# Reading an Antibody Interface on a PqqD Family Protein

Target, a PqqD family protein from Ignavibacteria: MNRLNKLAVNSEGFIFDPTTGDSYTVNPTGLFIINSLREGKEIDQIAEELSKEFEETPEEISSDISDFITHLNTYNIY
Starting design, an antibody Fv with its heavy and light chains: VH: EVQLVESGGGVVQPGRSLRLSCAASGFRFSYYDMHWVRQAPGRGLEWVAVIWSGGRGTHYVDSVKGRFTISRDNSKNTLYLQMNSLRAEDTAVYFCASSTKYGLPGFAYWGQGTLVTVSS VL: DIQMTQSPSSLSASVGDRVTITCRASQSIFKVLNWYQQKPGKAPNLLIFAASRLQSGVPSRFSGSGSGTEFTLTISSLQPEDFAAYYCLQDFSYPYTFGQGTRLEIK

The two are predicted to dock like this:
Amino acid sequence: MNRLNKLAVNSEGFIFDPTTGDSYTVNPTGLFIINSLREGKEIDQIAEELSKEFEETPEEISSDISDFITHLNTYNIY
Amino acid sequence: EVQLVESGGGVVQPGRSLRLSCAASGFRFSYYDMHWVRQAPGRGLEWVAVIWSGGRGTHYVDSVKGRFTISRDNSKNTLYLQMNSLRAEDTAVYFCASSTKYGLPGFAYWGQGTLVTVSS
Amino acid sequence: DIQMTQSPSSLSASVGDRVTITCRASQSIFKVLNWYQQKPGKAPNLLIFAASRLQSGVPSRFSGSGSGTEFTLTISSLQPEDFAAYYCLQDFSYPYTFGQGTRLEIK
Repeated sequence: MNRLNKLAVNSEGFIFDPTTGDSYTVNPTGLFIINSLREGKEIDQIAEELSKEFEETPEEISSDISDFITHLNTYNIY
Repeated sequence: EVQLVESGGGVVQPGRSLRLSCAASGFRFSYYDMHWVRQAPGRGLEWVAVIWSGGRGTHYVDSVKGRFTISRDNSKNTLYLQMNSLRAEDTAVYFCASSTKYGLPGFAYWGQGTLVTVSS
Repeated sequence: DIQMTQSPSSLSASVGDRVTITCRASQSIFKVLNWYQQKPGKAPNLLIFAASRLQSGVPSRFSGSGSGTEFTLTISSLQPEDFAAYYCLQDFSYPYTFGQGTRLEIK
């Protein structure tokens, strides 16, 4: 969580980690998730908001967000 | 097991149309951005187009803008490329490729490709 | 558009050699660069993403480095199955662009 707030994130999905010098891109959904986490929203809240855009249940989306966070951990940014 | 299988390639005359399909299985298709990448015989790779997971965002390489349309049907786990006004330089093997989930770096999954030949 | 220039265009090497392939971007792409391997008649396979991160299942003899405009792919000890074409890709900005490729051949 603390490292997420240190990222440089733009509106087009570009992410720069000044601690490591690494950079990444995410699509609009990934950007929404990252920005929601930076705002302090819980996974269940994010999943409920995303369920309006996808055909999956909030429970399924919560699982996918957890997988996304695990992926961010491989970059050491969560 | 993730699989991407392209179809719809063939030999056509310049000015004609073809529609390519890419059938996806083994993953939650609706969560992935999908891309078309082509390779002319004996040549390098060229990125052609993307459609975002939500189905709204698309981008194209300049040489195909106005002629090619990328689309997807998430209920059928299928990606499409409508190719109109085909030219000889569009001759290539066309691959579909999947991003990682939520558009993280890399094309992790690729199909085997389908050949499009545009000749008189 | 961001142009990606690979060098060399082709390279002959022996099993066990250390091989280095470079890719130059026409403007900074930070670390938003992939490396792909393609064997004849096959689809490309992702080797490296984010300039230096190995894709799952890729042998540790492959490594990537660089940032900004200069990037390298290194194979520390060449194996028979590594003879293939190699491509860099920038996925920083649309349109995404590949380098022209490097053919790695048996000496």

The structures and binding effects reported here are plausible, but all are computed predictions, not measurements. Residues are numbered sequentially along each chain.

## Hydrophobic contacts of both chains

Trial 1 combined the heavy-chain mutations S53I and L104T with the light-chain mutations F30Y and V32S. Checked in silico, the set looked like a binder downgrade, and the starting design remained the baseline. Heavy-chain L104, in CDR-H3, had packed against target F68 and H71. In CDR-L1, light-chain F30 had lain on target F14 and V32 on target S23, while heavy-chain S53 only grazed target N27. The variant's pose was too uncertain to read new contacts. Threonine and serine are more polar than the leucine and valine they replaced, which may have weakened the hydrophobic packing.

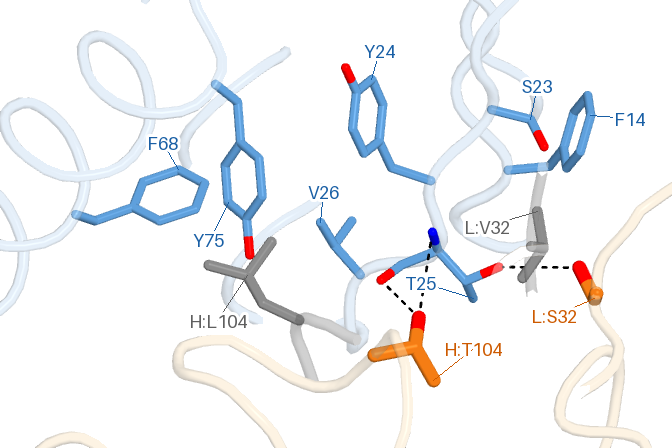
Heavy-chain L104T and light-chain V32S near target F14, S23, Y24 and F68, with old side chains gray, new ones orange and target residues blue. The close-ups each come from a single predicted structure, whose polar contacts are dashed; the discussion ignores those that don't recur across predictions.

## Heavy-chain CDR1 and the acidic patch

Trial 2 brought together heavy-chain S30D, Y31F and G103Y with light-chain F30G. With these mutations, the complex was predicted to form less readily, so the baseline stood. Heavy-chain Y31 had packed on target F54, E56 and D64 and hydrogen-bonded to D64; S30 sat beside E56. No dependable pose emerged for the variant. Phenylalanine cannot make tyrosine's side-chain hydrogen bond, and aspartate adds negative charge near acidic residues, so both changes plausibly hurt. Light-chain glycine also removed the ring that had met target F14.

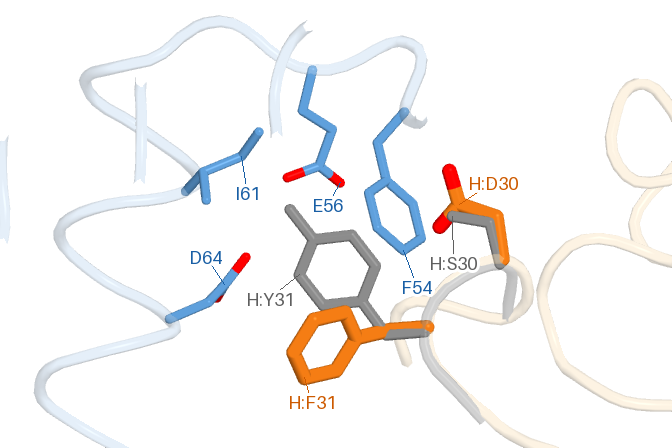
Heavy-chain Y31F and S30D near target F54, E56 and D64, with the variant laid onto the earlier design's pose.

Trial 3 paired heavy-chain R28D with light-chain A50P. In this variant, the bond with the target was computed to be weaker than in the baseline, which was kept. Heavy-chain R28, in CDR-H1, had formed a salt bridge with target D64; light-chain A50 had only touched S23. The new pose was unreliable, but aspartate reverses arginine's charge and would be expected to repel D64.

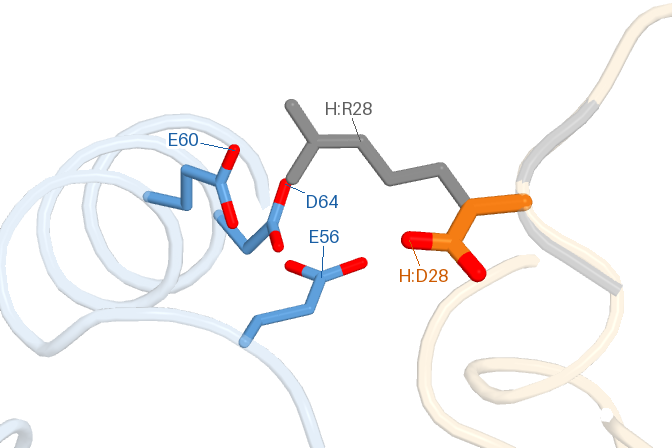
Heavy-chain R28D near target E56, E60 and D64, with the variant laid onto the earlier design's pose.

Trial 4 joined heavy-chain D33Y and S53A to light-chain K31R. Checked in silico, it looked like a binder downgrade, leaving the baseline unchanged. Heavy-chain D33 had hydrogen-bonded to target N27. Light-chain K31 had packed on G21, paired with D22 and used its backbone to bond to S23. The variant's contacts could not be trusted. Tyrosine is much bulkier than aspartate and lacks its charge, a possible problem beside N27; arginine at least keeps lysine's positive charge.

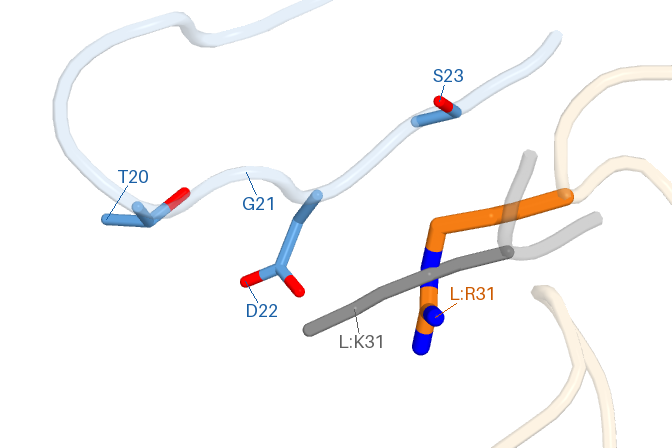
Light-chain K31R near target G21, D22 and S23.

Trial 5 introduced heavy-chain S30R, Y31V and S53D with light-chain D91H. With all four, the complex was predicted to form far more readily, and the variant became the baseline. Heavy-chain R30 now formed salt bridges with target E56 and D64, where serine had made only slight contact. V31 kept packing on D64 but gave up tyrosine's hydrogen bond and its contacts with F54 and E56. D53 gained hydrogen bonds to N27 and T29. Light-chain H91 lost D91's backbone bond to T25. Arginine's positive charge suits this acidic patch and may have contributed, though the four effects were not separated.

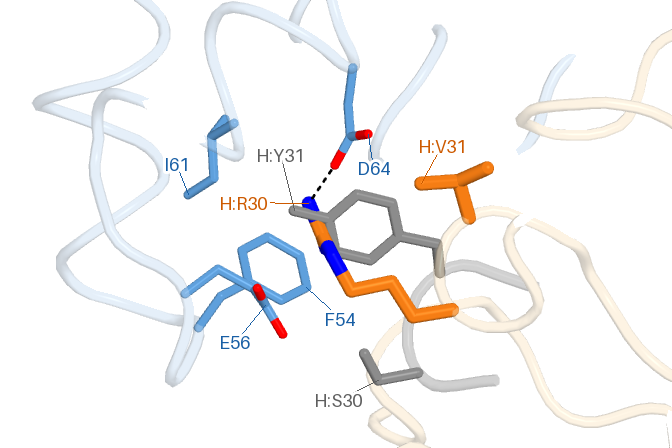
Heavy-chain Y31V and S30R near target F54, E56 and D64.

## The third loops and the light-chain rim

Trial 6 tested heavy-chain R30N and L104Y with light-chain V32S and H91Y. In this variant, the bond with the target was modelled as weaker than in the baseline, which was retained. Heavy-chain N30 kept a hydrogen bond to target E56 but no salt bridge, as asparagine is uncharged. L104 had packed on Y24, V26, F68 and Y75; Y104 met only T25. Light-chain S32 lost V32's firm packing on F14, S23 and T25, whereas Y91 gained packing on T25. The lost charge pairing and hydrophobic contact could together explain the decline.

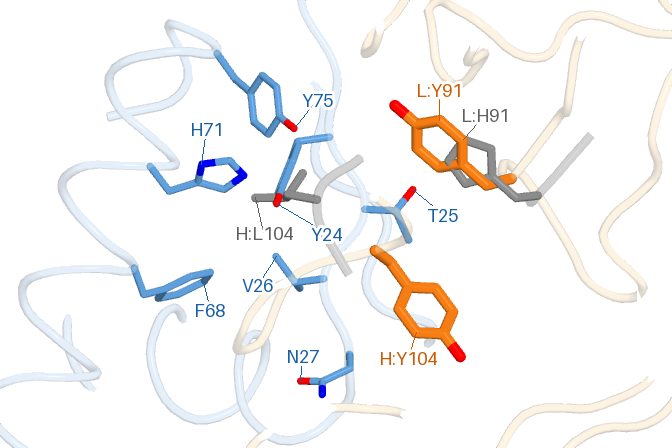
Heavy-chain L104Y and light-chain H91Y near target Y24, T25, F68 and Y75.

Trial 7 changed three light-chain residues: F49L, A50P and R53Y. Checked in silico, the set looked like a wash, and the baseline stayed in place. L49 still packed on target Y75, and P50 packed on Y24 and Y75. R53 had hydrogen-bonded to Y24 and to the backbone of Y75; Y53 instead bonded to D22 and packed on it. These exchanged contacts may have balanced out.

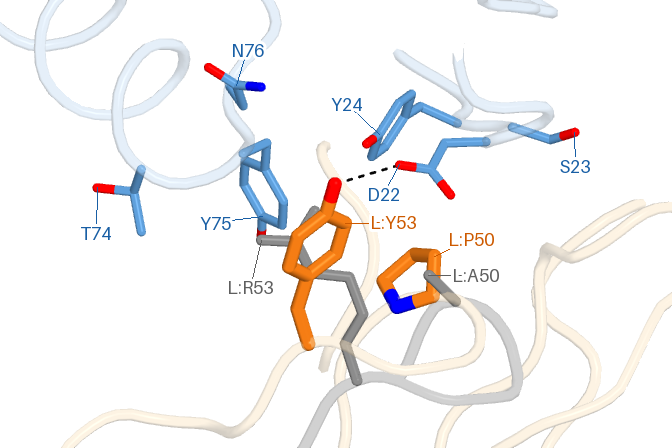
Light-chain R53Y and A50P near target D22, Y24 and Y75.

Trial 8 put heavy-chain G103A and L104M together with light-chain F92V. With these mutations, the complex was predicted to form less readily, so the baseline was kept. Heavy-chain M104 packed on target V26 but lost L104's contacts with Y24, F68 and Y75. A103 gained contact with V26, and light-chain V92 still packed on F14. The shrunken hydrophobic contact at position 104 is a likely contributor.

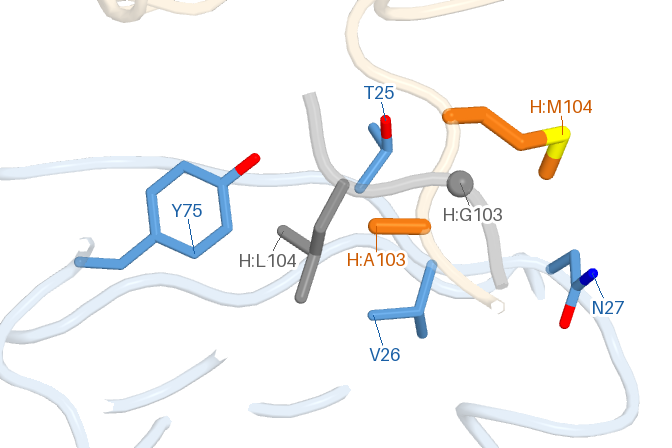
Heavy-chain L104M and G103A near target T25, V26 and Y75, with the old binder laid onto the new pose.

Trial 9 coupled heavy-chain K101P with light-chain S52Y. In this variant, the bond with the target was predicted to be stronger than in the baseline, so both mutations were carried forward. Heavy-chain K101, in CDR-H3, had formed a salt bridge with target D67 and packed on D67 and F68; P101 packed on H71 instead. In CDR-L2, light-chain S52 had no steady contact, while Y52 hydrogen-bonded to D22 and packed on it. Tyrosine's larger, polar-tipped side chain may have outweighed the lost salt bridge.

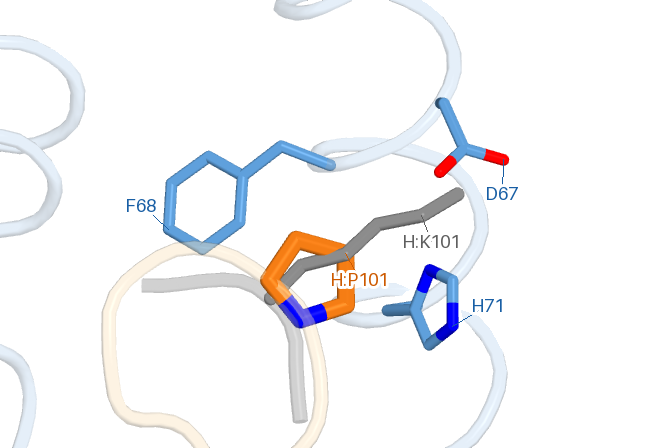
Heavy-chain K101P near target D67, F68 and H71.

## CDR-H3 and its surroundings

Trial 10 combined heavy-chain P101L and Y102T with light-chain F30G and Y52K. Checked in silico, it looked like a large binder downgrade, and the baseline held. Heavy-chain L101 still packed on target H71, but T102 lost Y102's backbone pairing with N27 and its packing on T29, G30, I33 and F68. Light-chain G30 lost contact with F14, and K52 lost Y52's contacts with D22. The whole pose shifted. Threonine is probably too small to replace tyrosine's broad contact.

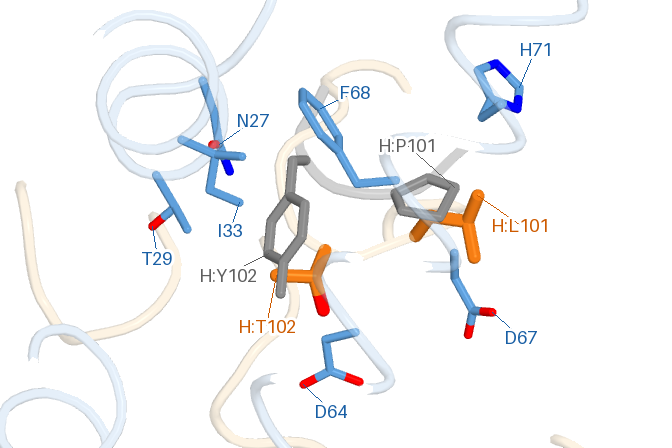
Heavy-chain Y102T and P101L near target N27, I33, F68 and H71.

Trial 11 paired heavy-chain D33Y with light-chain K31R. With both, the complex was predicted to form far less readily, and the baseline was unchanged. Heavy-chain D33 had bonded to target N27, and light-chain K31 had paired with D22, but the variant gave no trustworthy pose. Because K31R preserves positive charge, D33Y seems the likelier cause, though neither mutation was tested alone.

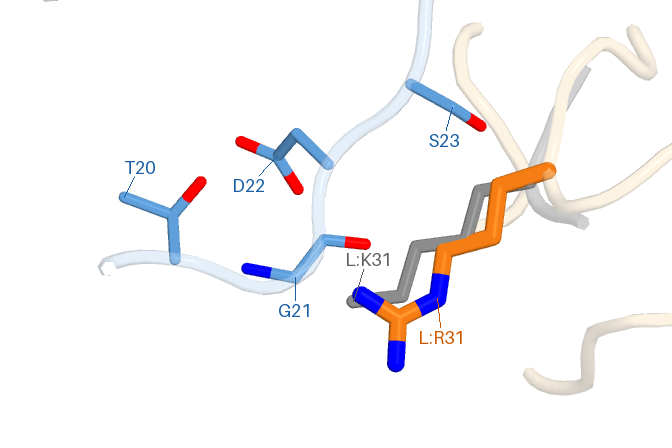
Light-chain K31R near target G21, D22 and S23.

Trial 12 gathered heavy-chain D53N and P105A with light-chain F30S and F49W. In this variant, the bond with the target was computed to be about as strong as in the baseline, which was kept. Heavy-chain N53 retained hydrogen bonds to target N27 and T29, while A105 lost P105's packing on Y75. Light-chain S30 still touched F14 and gained a hydrogen bond to S23; W49 added Y24 to its contact with Y75. Heavy-chain R28 and R30 lost salt bridges with E56, so gains and losses may have offset one another.

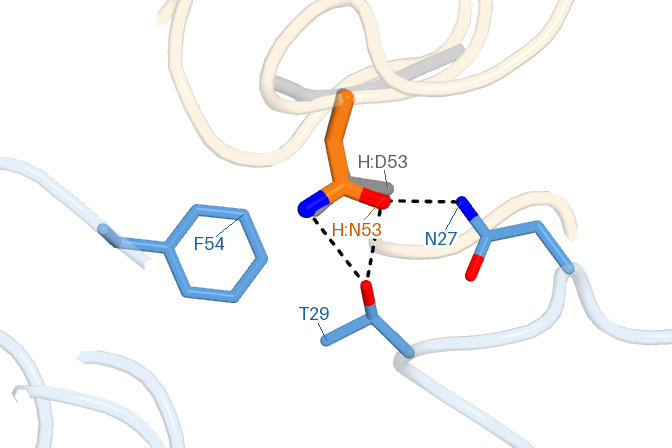
Heavy-chain D53N near target N27, T29 and F54.

Trial 13 joined heavy-chain G103D to light-chain R53M. Checked in silico, the pair looked like a binder downgrade, so the baseline remained. Light-chain R53 had formed a salt bridge with target D22, hydrogen bonds to Y24 and the backbone of Y75, and packing on Y75. M53 packed only on Y24. Methionine has no charge to pair with D22, a probable weakness; heavy-chain D103 changed little.

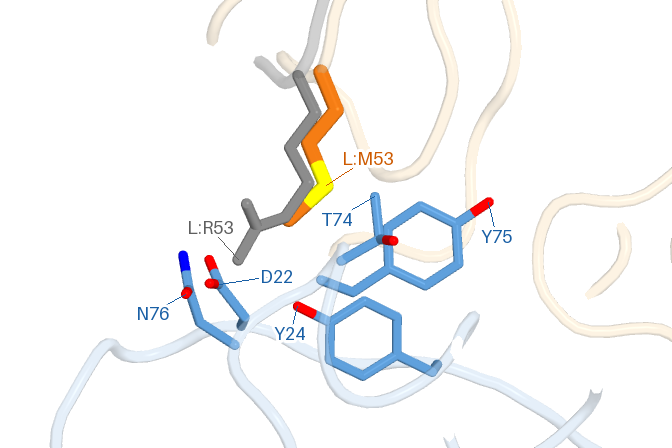
Light-chain R53M near target D22, Y24 and Y75.

Trial 14 united heavy-chain R56Y and Y102E with light-chain F49L. With this set, the complex was predicted to form far less readily, and the baseline survived. Heavy-chain Y102 had packed on target T29, G30, I33 and F68; R56 had only brushed E53, and light-chain F49 had packed on Y75. The variant's pose was uncertain. Glutamate brings charge and no ring to a largely nonpolar contact, a plausible source of trouble.

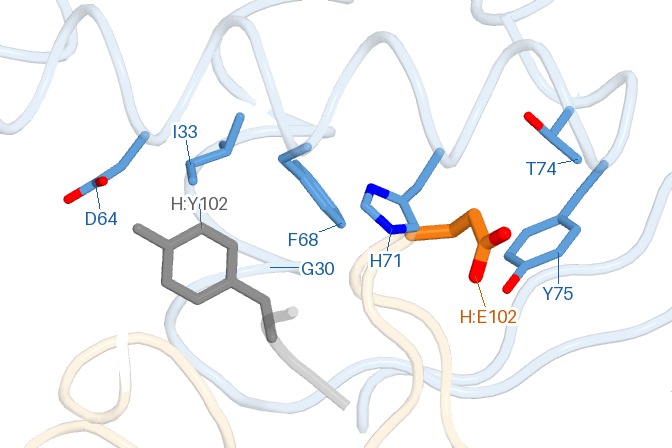
Heavy-chain Y102E near target G30, I33 and F68, with the variant laid onto the earlier design's pose.

Trial 15 made heavy-chain Y32H and P105I alongside light-chain F30Y. In this variant, the bond with the target was predicted to be stronger than in the baseline, and it became the new one. Light-chain Y30 kept F30's packing on target F14 and added F16. Heavy-chain I105 still packed on Y75, while H32 lost a slight touch on H71. The wider aromatic contact at light-chain position 30 may have helped, but the mutations were not separated.

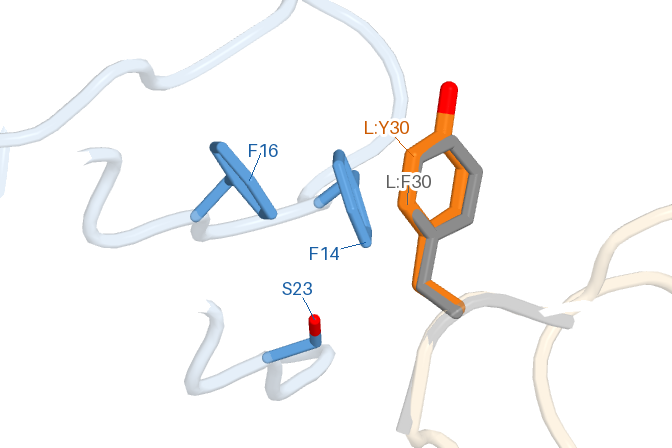
Light-chain F30Y near target F14, F16 and S23.

The baseline after trial 15 was the best design overall, predicted to bind far better than the start: VH: EVQLVESGGGVVQPGRSLRLSCAASGFRFRVHDMHWVRQAPGRGLEWVAVIWDGGRGTHYVDSVKGRFTISRDNSKNTLYLQMNSLRAEDTAVYFCASSTPYGLIGFAYWGQGTLVTVSS VL: DIQMTQSPSSLSASVGDRVTITCRASQSIYKVLNWYQQKPGKAPNLLIFAAYRLQSGVPSRFSGSGSGTEFTLTISSLQPEDFAAYYCLQHFSYPYTFGQGTRLEIK

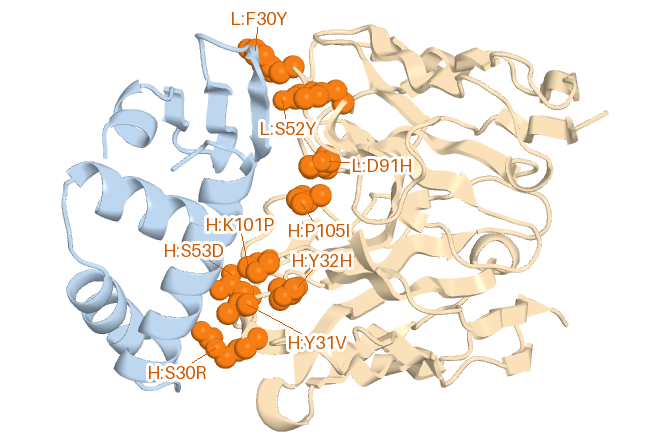
The whole final complex, with the target pale blue, the binder pale orange and side chains that differ from the start shown as orange spheres.

## What this target wants from a binder

The predictions favor positive charge at heavy-chain positions 28 and 30, facing target E56 and D64; aspartate appeared at each only in weaker variants. Near target N27, they favor a small polar side chain at heavy-chain position 53 and aspartate at 33, with tyrosine at 33 best avoided.

In CDR-H3, tyrosine at 102 and leucine at 104 look worth keeping, since every set replacing either one scored as weaker. Glycine at 103 follows the same pattern, though its contacts were slight. Position 105 can be proline or isoleucine, both of which pack on target Y75.

On the light chain, target D22 favors lysine at 31, tyrosine at 52 and arginine at 53, where tyrosine also seemed tolerable but methionine did not. Valine suits 32 better than serine. An aromatic at 30 suits target F14 and F16, although serine was tolerated in one set. Most mutations were tested in groups, so these preferences remain provisional.